User: How can a helical minibinder grip a sheet surface where aromatic rings lie among charged and polar groups? The target is invasion associated locus B (IalB) protein.

Target sequence: MPDCKLIIGLIGLAIAAPLSAKDSLGVFGNWGAFRDPQVPRCYAIAAAQDAGGDYRAFASVGTWPKRSVRGQVHFRLSRAVAADADIMLRLGSASFSLTGGGGDAWAQDRQMDAAIVAAMRSAGSMTVSGRDRQGRRFTDRYSLQGVATAMDAATVGCARS

Starting binder: DEEELLQIIHDIAVEIVDKIENGEDVDENIEELQEKADEFFKDGSGFTAEELKEAAKTLSQDQLRQLLMSIVGFMFLIYLERKKQ

Backbone model:
């Protein structure tokens, strides 16, 4: 059994959670913060308000400590879009053209990820909009109340362990 | 129960992430994930195995990891919301 010498000293802190509801770092307004030690990953995540269509829309900001990735932004869209579709993120006075296809959208690069996260800290809400494959417009709306606290909790959760 | 189902879903997603890192085929695991997610949502998961398999061909590894683990995270949000009832 190659794992027997790991049993005694280090396991006590790692027992805190399988990924059940006990890995929650808190819910802050409409944003949940979670720590997943098995991946590892920490993230802030919220459902879209009044999400309709074929998908259940959500937004997430993820930190992947073993990949040195912080603040990776992801949107699950309420509708599928064509490849190279125009997908617009609006945050207060800022706008970002997202990349995506099918049911998902991302920032175009890590520099845009950082700009989006910074804007999220100062805006009260955001929207993601585009056209589905039938040319119909959709808009996914998010409250940003609590997002800064949720993202901070996720950052702390993965910084020290 | 829903907590046990969520744990199964999480374990499938973690296995997919591990297989992606090792260059292994994940199609069967994606089908299993979708079946369990449909069971969790009861009125449709909002994704299909075919969509996730297509995503696996077109997304970067980092994007696919985030999609999969964010789907799990979203189910955790739904689970917490249901427990308040």

Model: It has to cover greasy patches while offering partners to polar groups that lose their water. The starting design does this mainly with helix 4. All structures and outcomes here are computed predictions, plausible but not verified by measurement.

User: Might the binder's Glu51→Phe + Gln66→Leu + Leu77→Met variant be expected to bind more poorly?

Model: Yes, far poorer binding is expected, so the start remains the incumbent. Originally, Glu51 in helix 3 touches target Tyr55. In helix 4, Gln66 hydrogen-bonds to target Gln72, and Leu77 rests against target Phe34, Ile45 and Ala46. The variant cannot be placed reliably, leaving the cause unresolved.

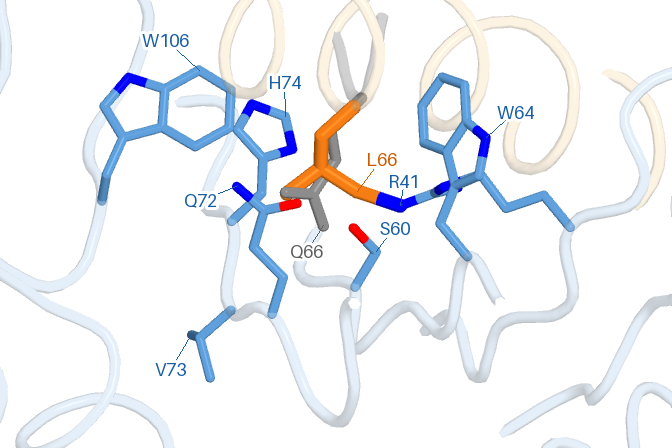
Gln66→Leu near target Gln72 and His74, with the old side chain gray, the new orange and target residues blue. The close-ups each come from a single predicted structure, whose polar contacts are dashed; the text follows the consensus of the predictions, so the two can differ.

User: Does Ser70→Asp + Phe76→Leu weaken or strengthen binding?

Model: It strengthens predicted binding, and this becomes the incumbent. In helix 4, Ser70 hydrogen-bonds to target Arg41 and Ser60. Aspartate keeps the serine bond, forms a salt bridge with the arginine and adds a bond to target His74. Leu76, like the phenylalanine, touches target Phe34. A carboxylate plausibly suits that cluster of hydrogen-bond donors, though neither substitution is isolated.

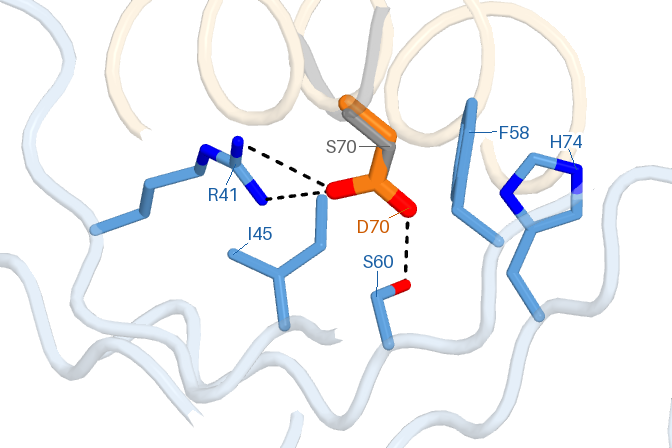
Ser70→Asp beside target Arg41, Ser60 and His74.

User: What would you expect Gln63→Leu + Met69→Asn to do to binding strength?

Model: Probably weaken it. Both helix 4 positions keep their target neighbours: Trp106 for position 63, and Val39, Arg41 and Trp64 for position 69. The contacts explain little, though polar asparagine may cover valine and tryptophan less well than methionine does.

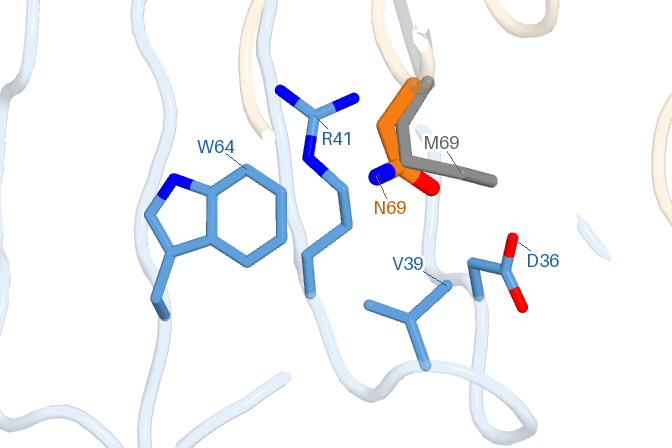
Met69→Asn beside target Val39, Arg41 and Trp64.

User: How does Ile20→Val + Gly44→Lys + Gln66→Thr fare against the incumbent?

Model: It fares better in the prediction and takes over. Lys44 and its loop neighbour Ser45 gain backbone hydrogen bonds to target Arg56, while binder Phe47 reaches target Phe58, suggesting a better-seated loop. Thr66 keeps a hydrogen bond to target Gln72 but leaves target Trp64. Position 20, in helix 1, has no lasting contact either way. The credit cannot be divided.

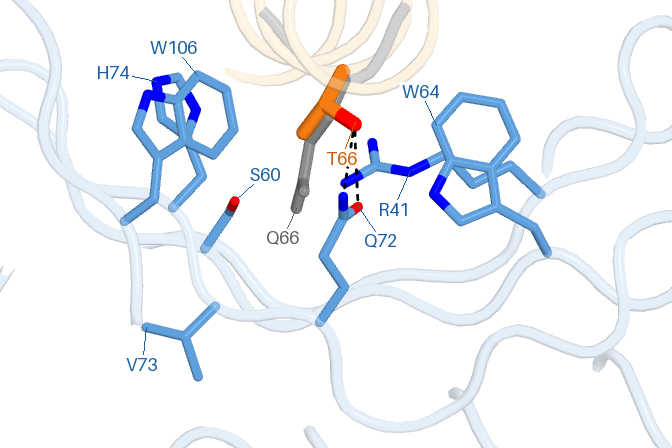
Gln66→Thr among target Trp64, Gln72, His74 and Trp106.

User: Characterise the binding outcome of Arg65→Glu + Leu67→Glu + Leu77→Arg.

Model: Severely impaired binding is predicted. In the incumbent's helix 4, Arg65 lies against target Trp64 and Arg67, Leu67 against target His74 and Asp104, and Leu77 on the patch around target Phe34. No dependable arrangement emerges for the variant. An acid beside an aspartate, or a charge on a greasy patch, could each be costly.

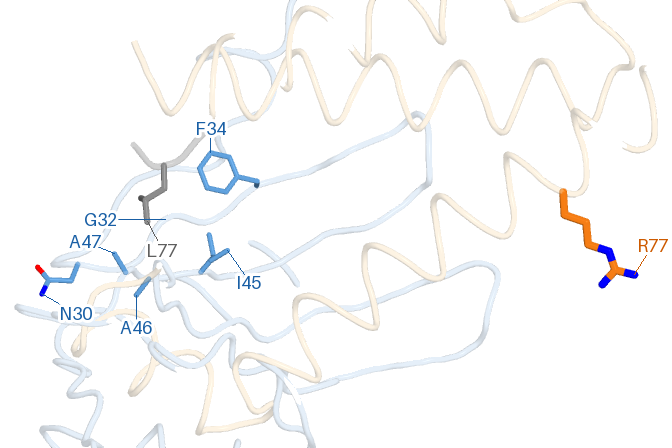
Leu77→Arg, overlaid on the incumbent's pose, near target Phe34, Ile45 and Ala46.

User: Can you tell me whether Phe41→Asp + Arg65→Trp + Leu67→His improves or worsens binding?

Model: It is predicted to worsen it greatly. In helix 2, Asp41 replaces ring packing against target Arg56 with a salt bridge. Trp65 touches target Val39 and Trp64, and His67 hydrogen-bonds to target Asp104. These look attractive, but the binder's loop loses its hold on target Arg56 and Phe58, which may outweigh them.

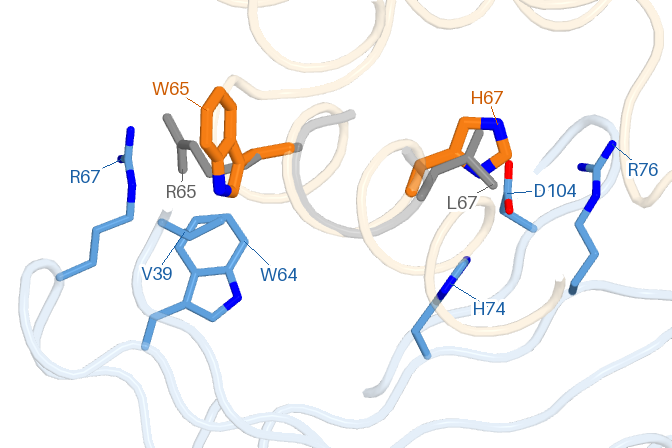
Leu67→His and Arg65→Trp near target Val39, Trp64 and Asp104.

User: Might Phe41→Tyr + Arg65→Trp + Tyr79→Leu bind more poorly?

Model: Yes, poorer binding is expected. Tyr41 preserves packing against target Arg56, and Trp65 removes a positive charge beside target Arg67. However, shortening Tyr79 in helix 4 gives up target Ser20, and binder Ser45 and Phe47 lose their contacts. Relieving an apparent repulsion does not guarantee a gain.

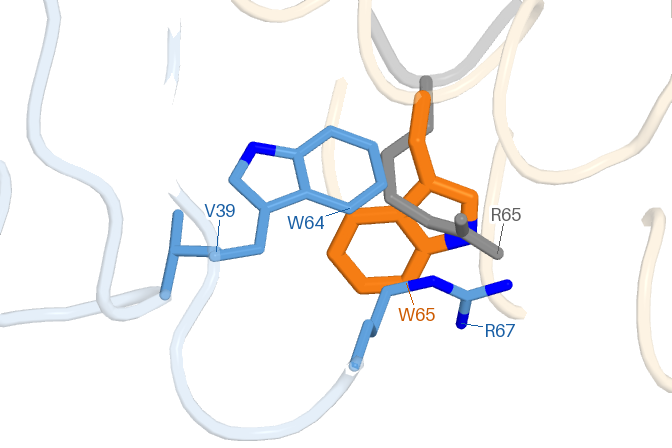
Arg65→Trp beside target Val39, Trp64 and Arg67.

User: Does Phe47→Gln + Arg65→Tyr weaken or strengthen binding?

Model: It weakens modelled binding. Tyr65 keeps the arginine's neighbours and adds target Val39. Gln47 still touches target Arg76 but not Phe58, and binder Lys44 loses its backbone bond. Losing the aromatic pairing may matter, as may losing binder Arg65.

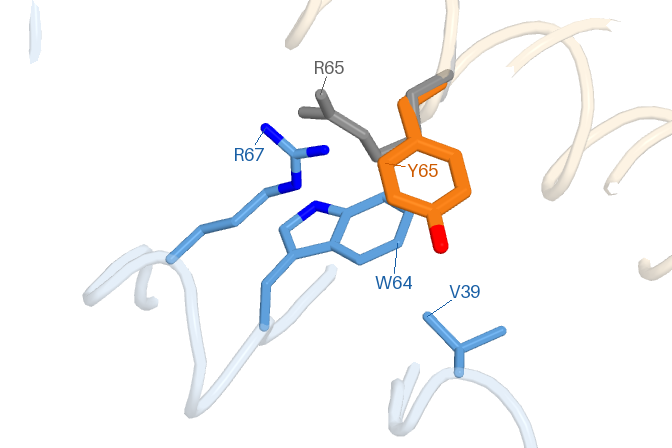
Arg65→Tyr beside target Val39, Trp64 and Arg67.

User: What would you expect from Thr66→Asn + Leu67→Phe + Asp70→Ser?

Model: Much weaker binding is expected. Asn66 retains the bond to target Gln72, while Phe67 leaves target His74 and meets Arg76 and Trp106. Ser70 gives up the salt bridge to target Arg41 and the bond to target His74. That thinner network is a plausible cause, alongside the extra bulk at position 67.

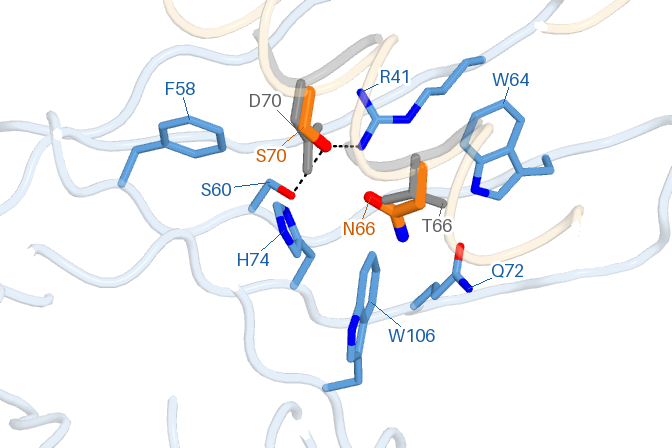
Thr66→Asn and Asp70→Ser near target Arg41, Ser60, Gln72 and His74.

User: How does the trial of Glu51→Gln + Gln63→Asn + Leu80→Ile compare with the incumbent?

Model: It fares about equally in the prediction, so the incumbent stays. Gln51 trades a salt bridge with target Arg76 for a hydrogen bond and removes a like charge near target Asp104, effects that may cancel. Asn63 still meets target Trp106, and Ile80, late in helix 4, still meets target Phe34.

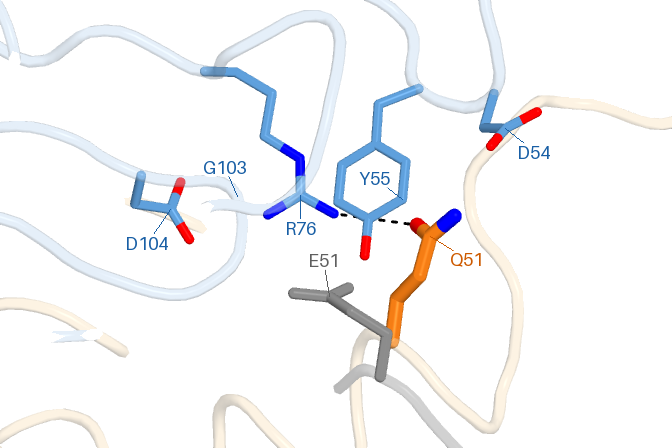
Glu51→Gln near target Tyr55, Arg76 and Asp104.

User: Characterise the binding outcome of Glu3→Val + Thr66→Ser + Asp70→Asn.

Model: Essentially unchanged binding is predicted, and nothing carries forward. Asn70 hydrogen-bonds to target Arg41, Ser60 and His74, suggesting that aspartate's shape and partners matter more than its charge. Ser66 switches its bond from target Gln72 to Trp106, and Val3 in helix 1 keeps target Pro18 but loses Ser20.

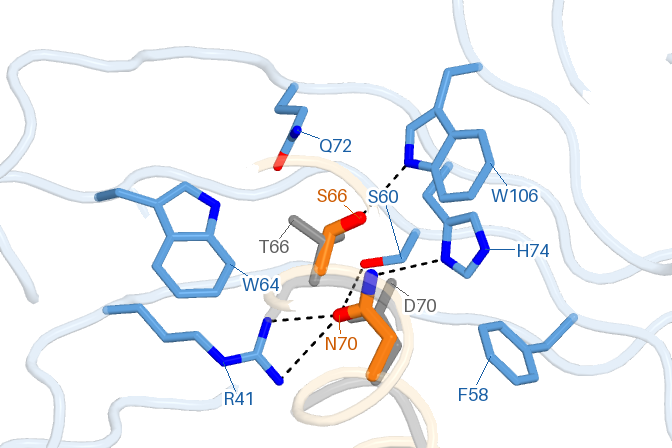
Asp70→Asn and Thr66→Ser near target Arg41, Ser60, His74 and Trp106.

User: Does His10→Tyr + Phe41→Val + Asp70→Glu improve or worsen binding?

Model: It worsens computed binding sharply. Glu70 keeps aspartate's polar partners, though its extra length may crowd the site. In helix 1, Tyr10 swaps histidine's bond to target Asp36 for one to Gln38. Val41 only grazes target Arg56, and the binder loop's backbone bonds to that arginine vanish. Any of these could contribute.

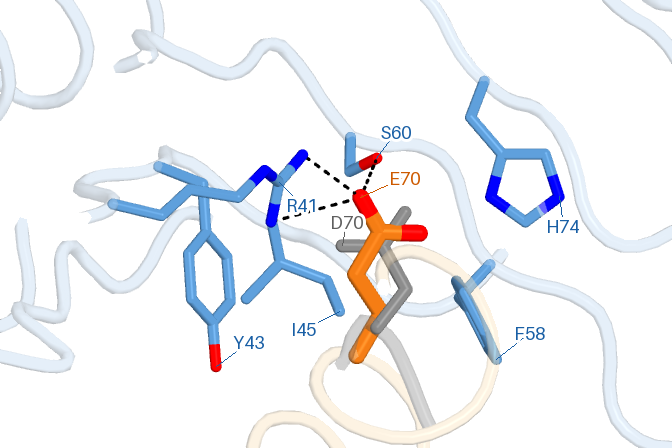
Asp70→Glu among target Arg41, Tyr43, Ser60 and His74.

User: Might His10→Glu + Asp70→Thr + Gly73→Ala bind more poorly?

Model: Yes, far poorer binding is expected. Thr70 sits against target Tyr43, Ile45, Phe58 and Ser60 without aspartate's polar bonds. Glu10 bonds to target Ser20 instead of Asp36. In helix 4, Ala73 presses on target Lys22 and Phe34, where glycine scarcely reaches the surface. The added packing seemingly cannot replace the lost bonds.

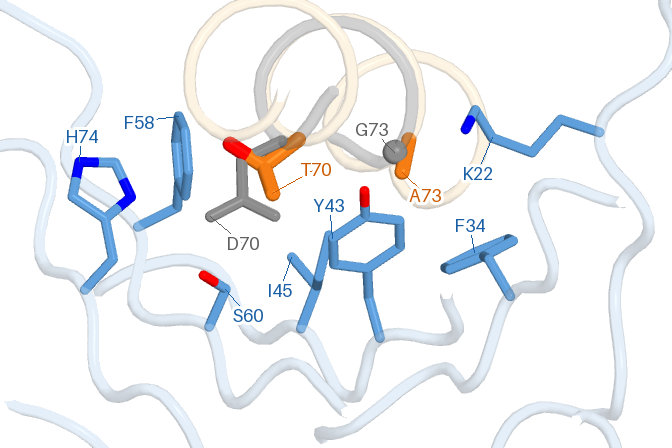
Asp70→Thr and Gly73→Ala near target Lys22, Phe34, Tyr43 and Ser60.

User: Does Ser45→Arg + Leu59→Met + Gly73→Trp weaken or strengthen binding?

Model: It weakens predicted binding. Arg45 adds bonds to the target backbone, Met59 in a loop touches target Asp104 as well as Trp106, and Trp73 bonds to target Asp36 and Tyr43. Such gains do not explain the result. Binder Lys44 loses target Arg56 and binder Phe47 loses target Phe58, so the added bulk may disturb the fit.

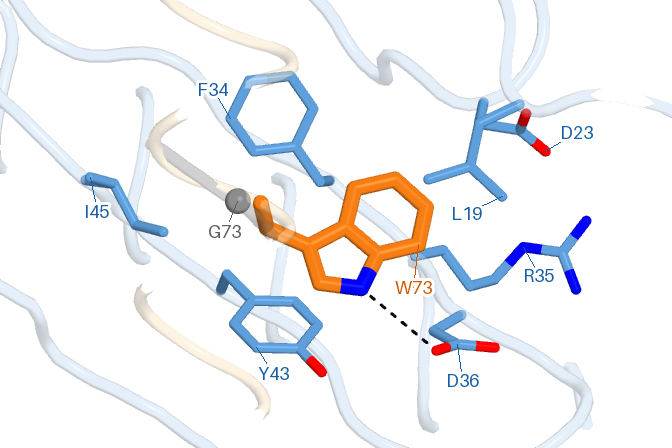
Gly73→Trp among target Phe34, Asp36 and Tyr43.

User: What would you expect Thr66→Ile + Phe74→Val to do to binding, if anything?

Model: Probably nothing, so the incumbent stays. Ile66 loses the hydrogen bond to target Gln72 but adds packing against target Trp64, suggesting that this bond is dispensable. In helix 4, Val74 keeps target Ala47 and Phe58 while losing Arg56.

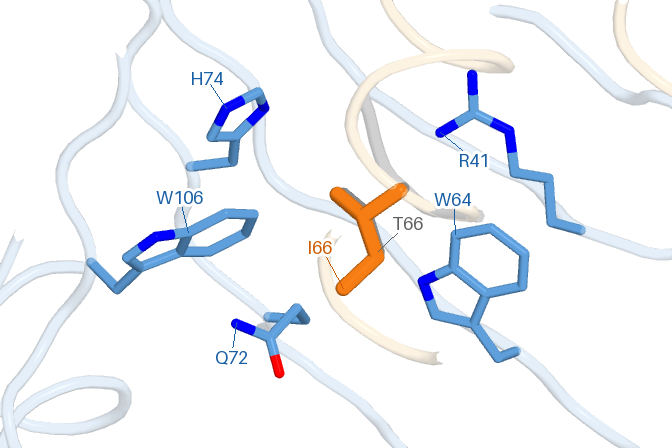
Thr66→Ile among target Trp64, Gln72 and Trp106.

User: How does His10→Ala + Val14→Asp + Asp70→Gln fare against the incumbent?

Model: It fares worse in the prediction. Ala10 loses the bond to target Asp36, and Gln70 keeps only target Ser60 as a polar partner. In helix 1, Asp14 replaces a glancing contact with target Val39 by a salt bridge to target Lys22, apparently too little compensation.

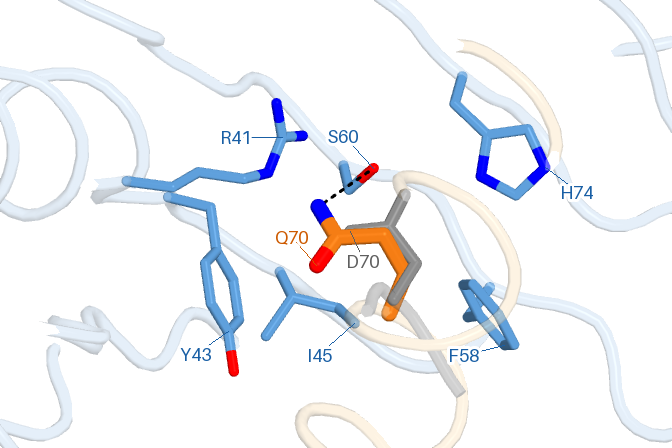
Asp70→Gln near target Arg41, Tyr43, Phe58 and Ser60.

User: Which design is best overall?

Model: The one carrying Ile20→Val + Gly44→Lys + Gln66→Thr + Ser70→Asp + Phe76→Leu. It is predicted to bind far better than the start, with a confidently modelled interface.

Final binder: DEEELLQIIHDIAVEIVDKVENGEDVDENIEELQEKADEFFKDKSGFTAEELKEAAKTLSQDQLRTLLMDIVGFMLLIYLERKKQ

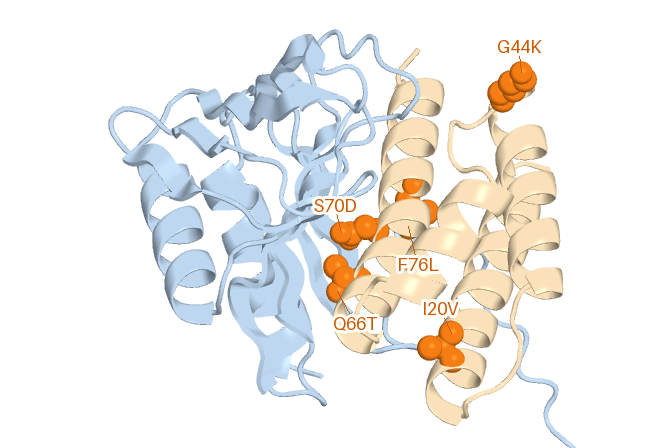
The final complex, with the target pale blue, the binder pale orange and side chains that differ from the start as orange spheres.

User: What does this target want from a binder?

Model: The predictions favor aspartate or asparagine at binder position 70, bonding to target Arg41, Ser60 and His74. Around it they favor hydrophobic cover: Leu67, Met69, and leucines 76, 77 and 80 over target Phe34. Binder Phe41 and the loop from Lys44 to Phe47 hold target Arg56 and Phe58, while binder His10 bonds to target Asp36. Position 66 accepts threonine, serine or isoleucine, and position 74 phenylalanine or valine.

They disfavor serine, threonine or longer side chains at binder position 70, enlarging Gly73, putting charge at 67 or 77, and replacing His10, Phe41 or Arg65. Every trial combines substitutions, so these preferences are inferences, but new contacts repeatedly fail to help when established ones are lost.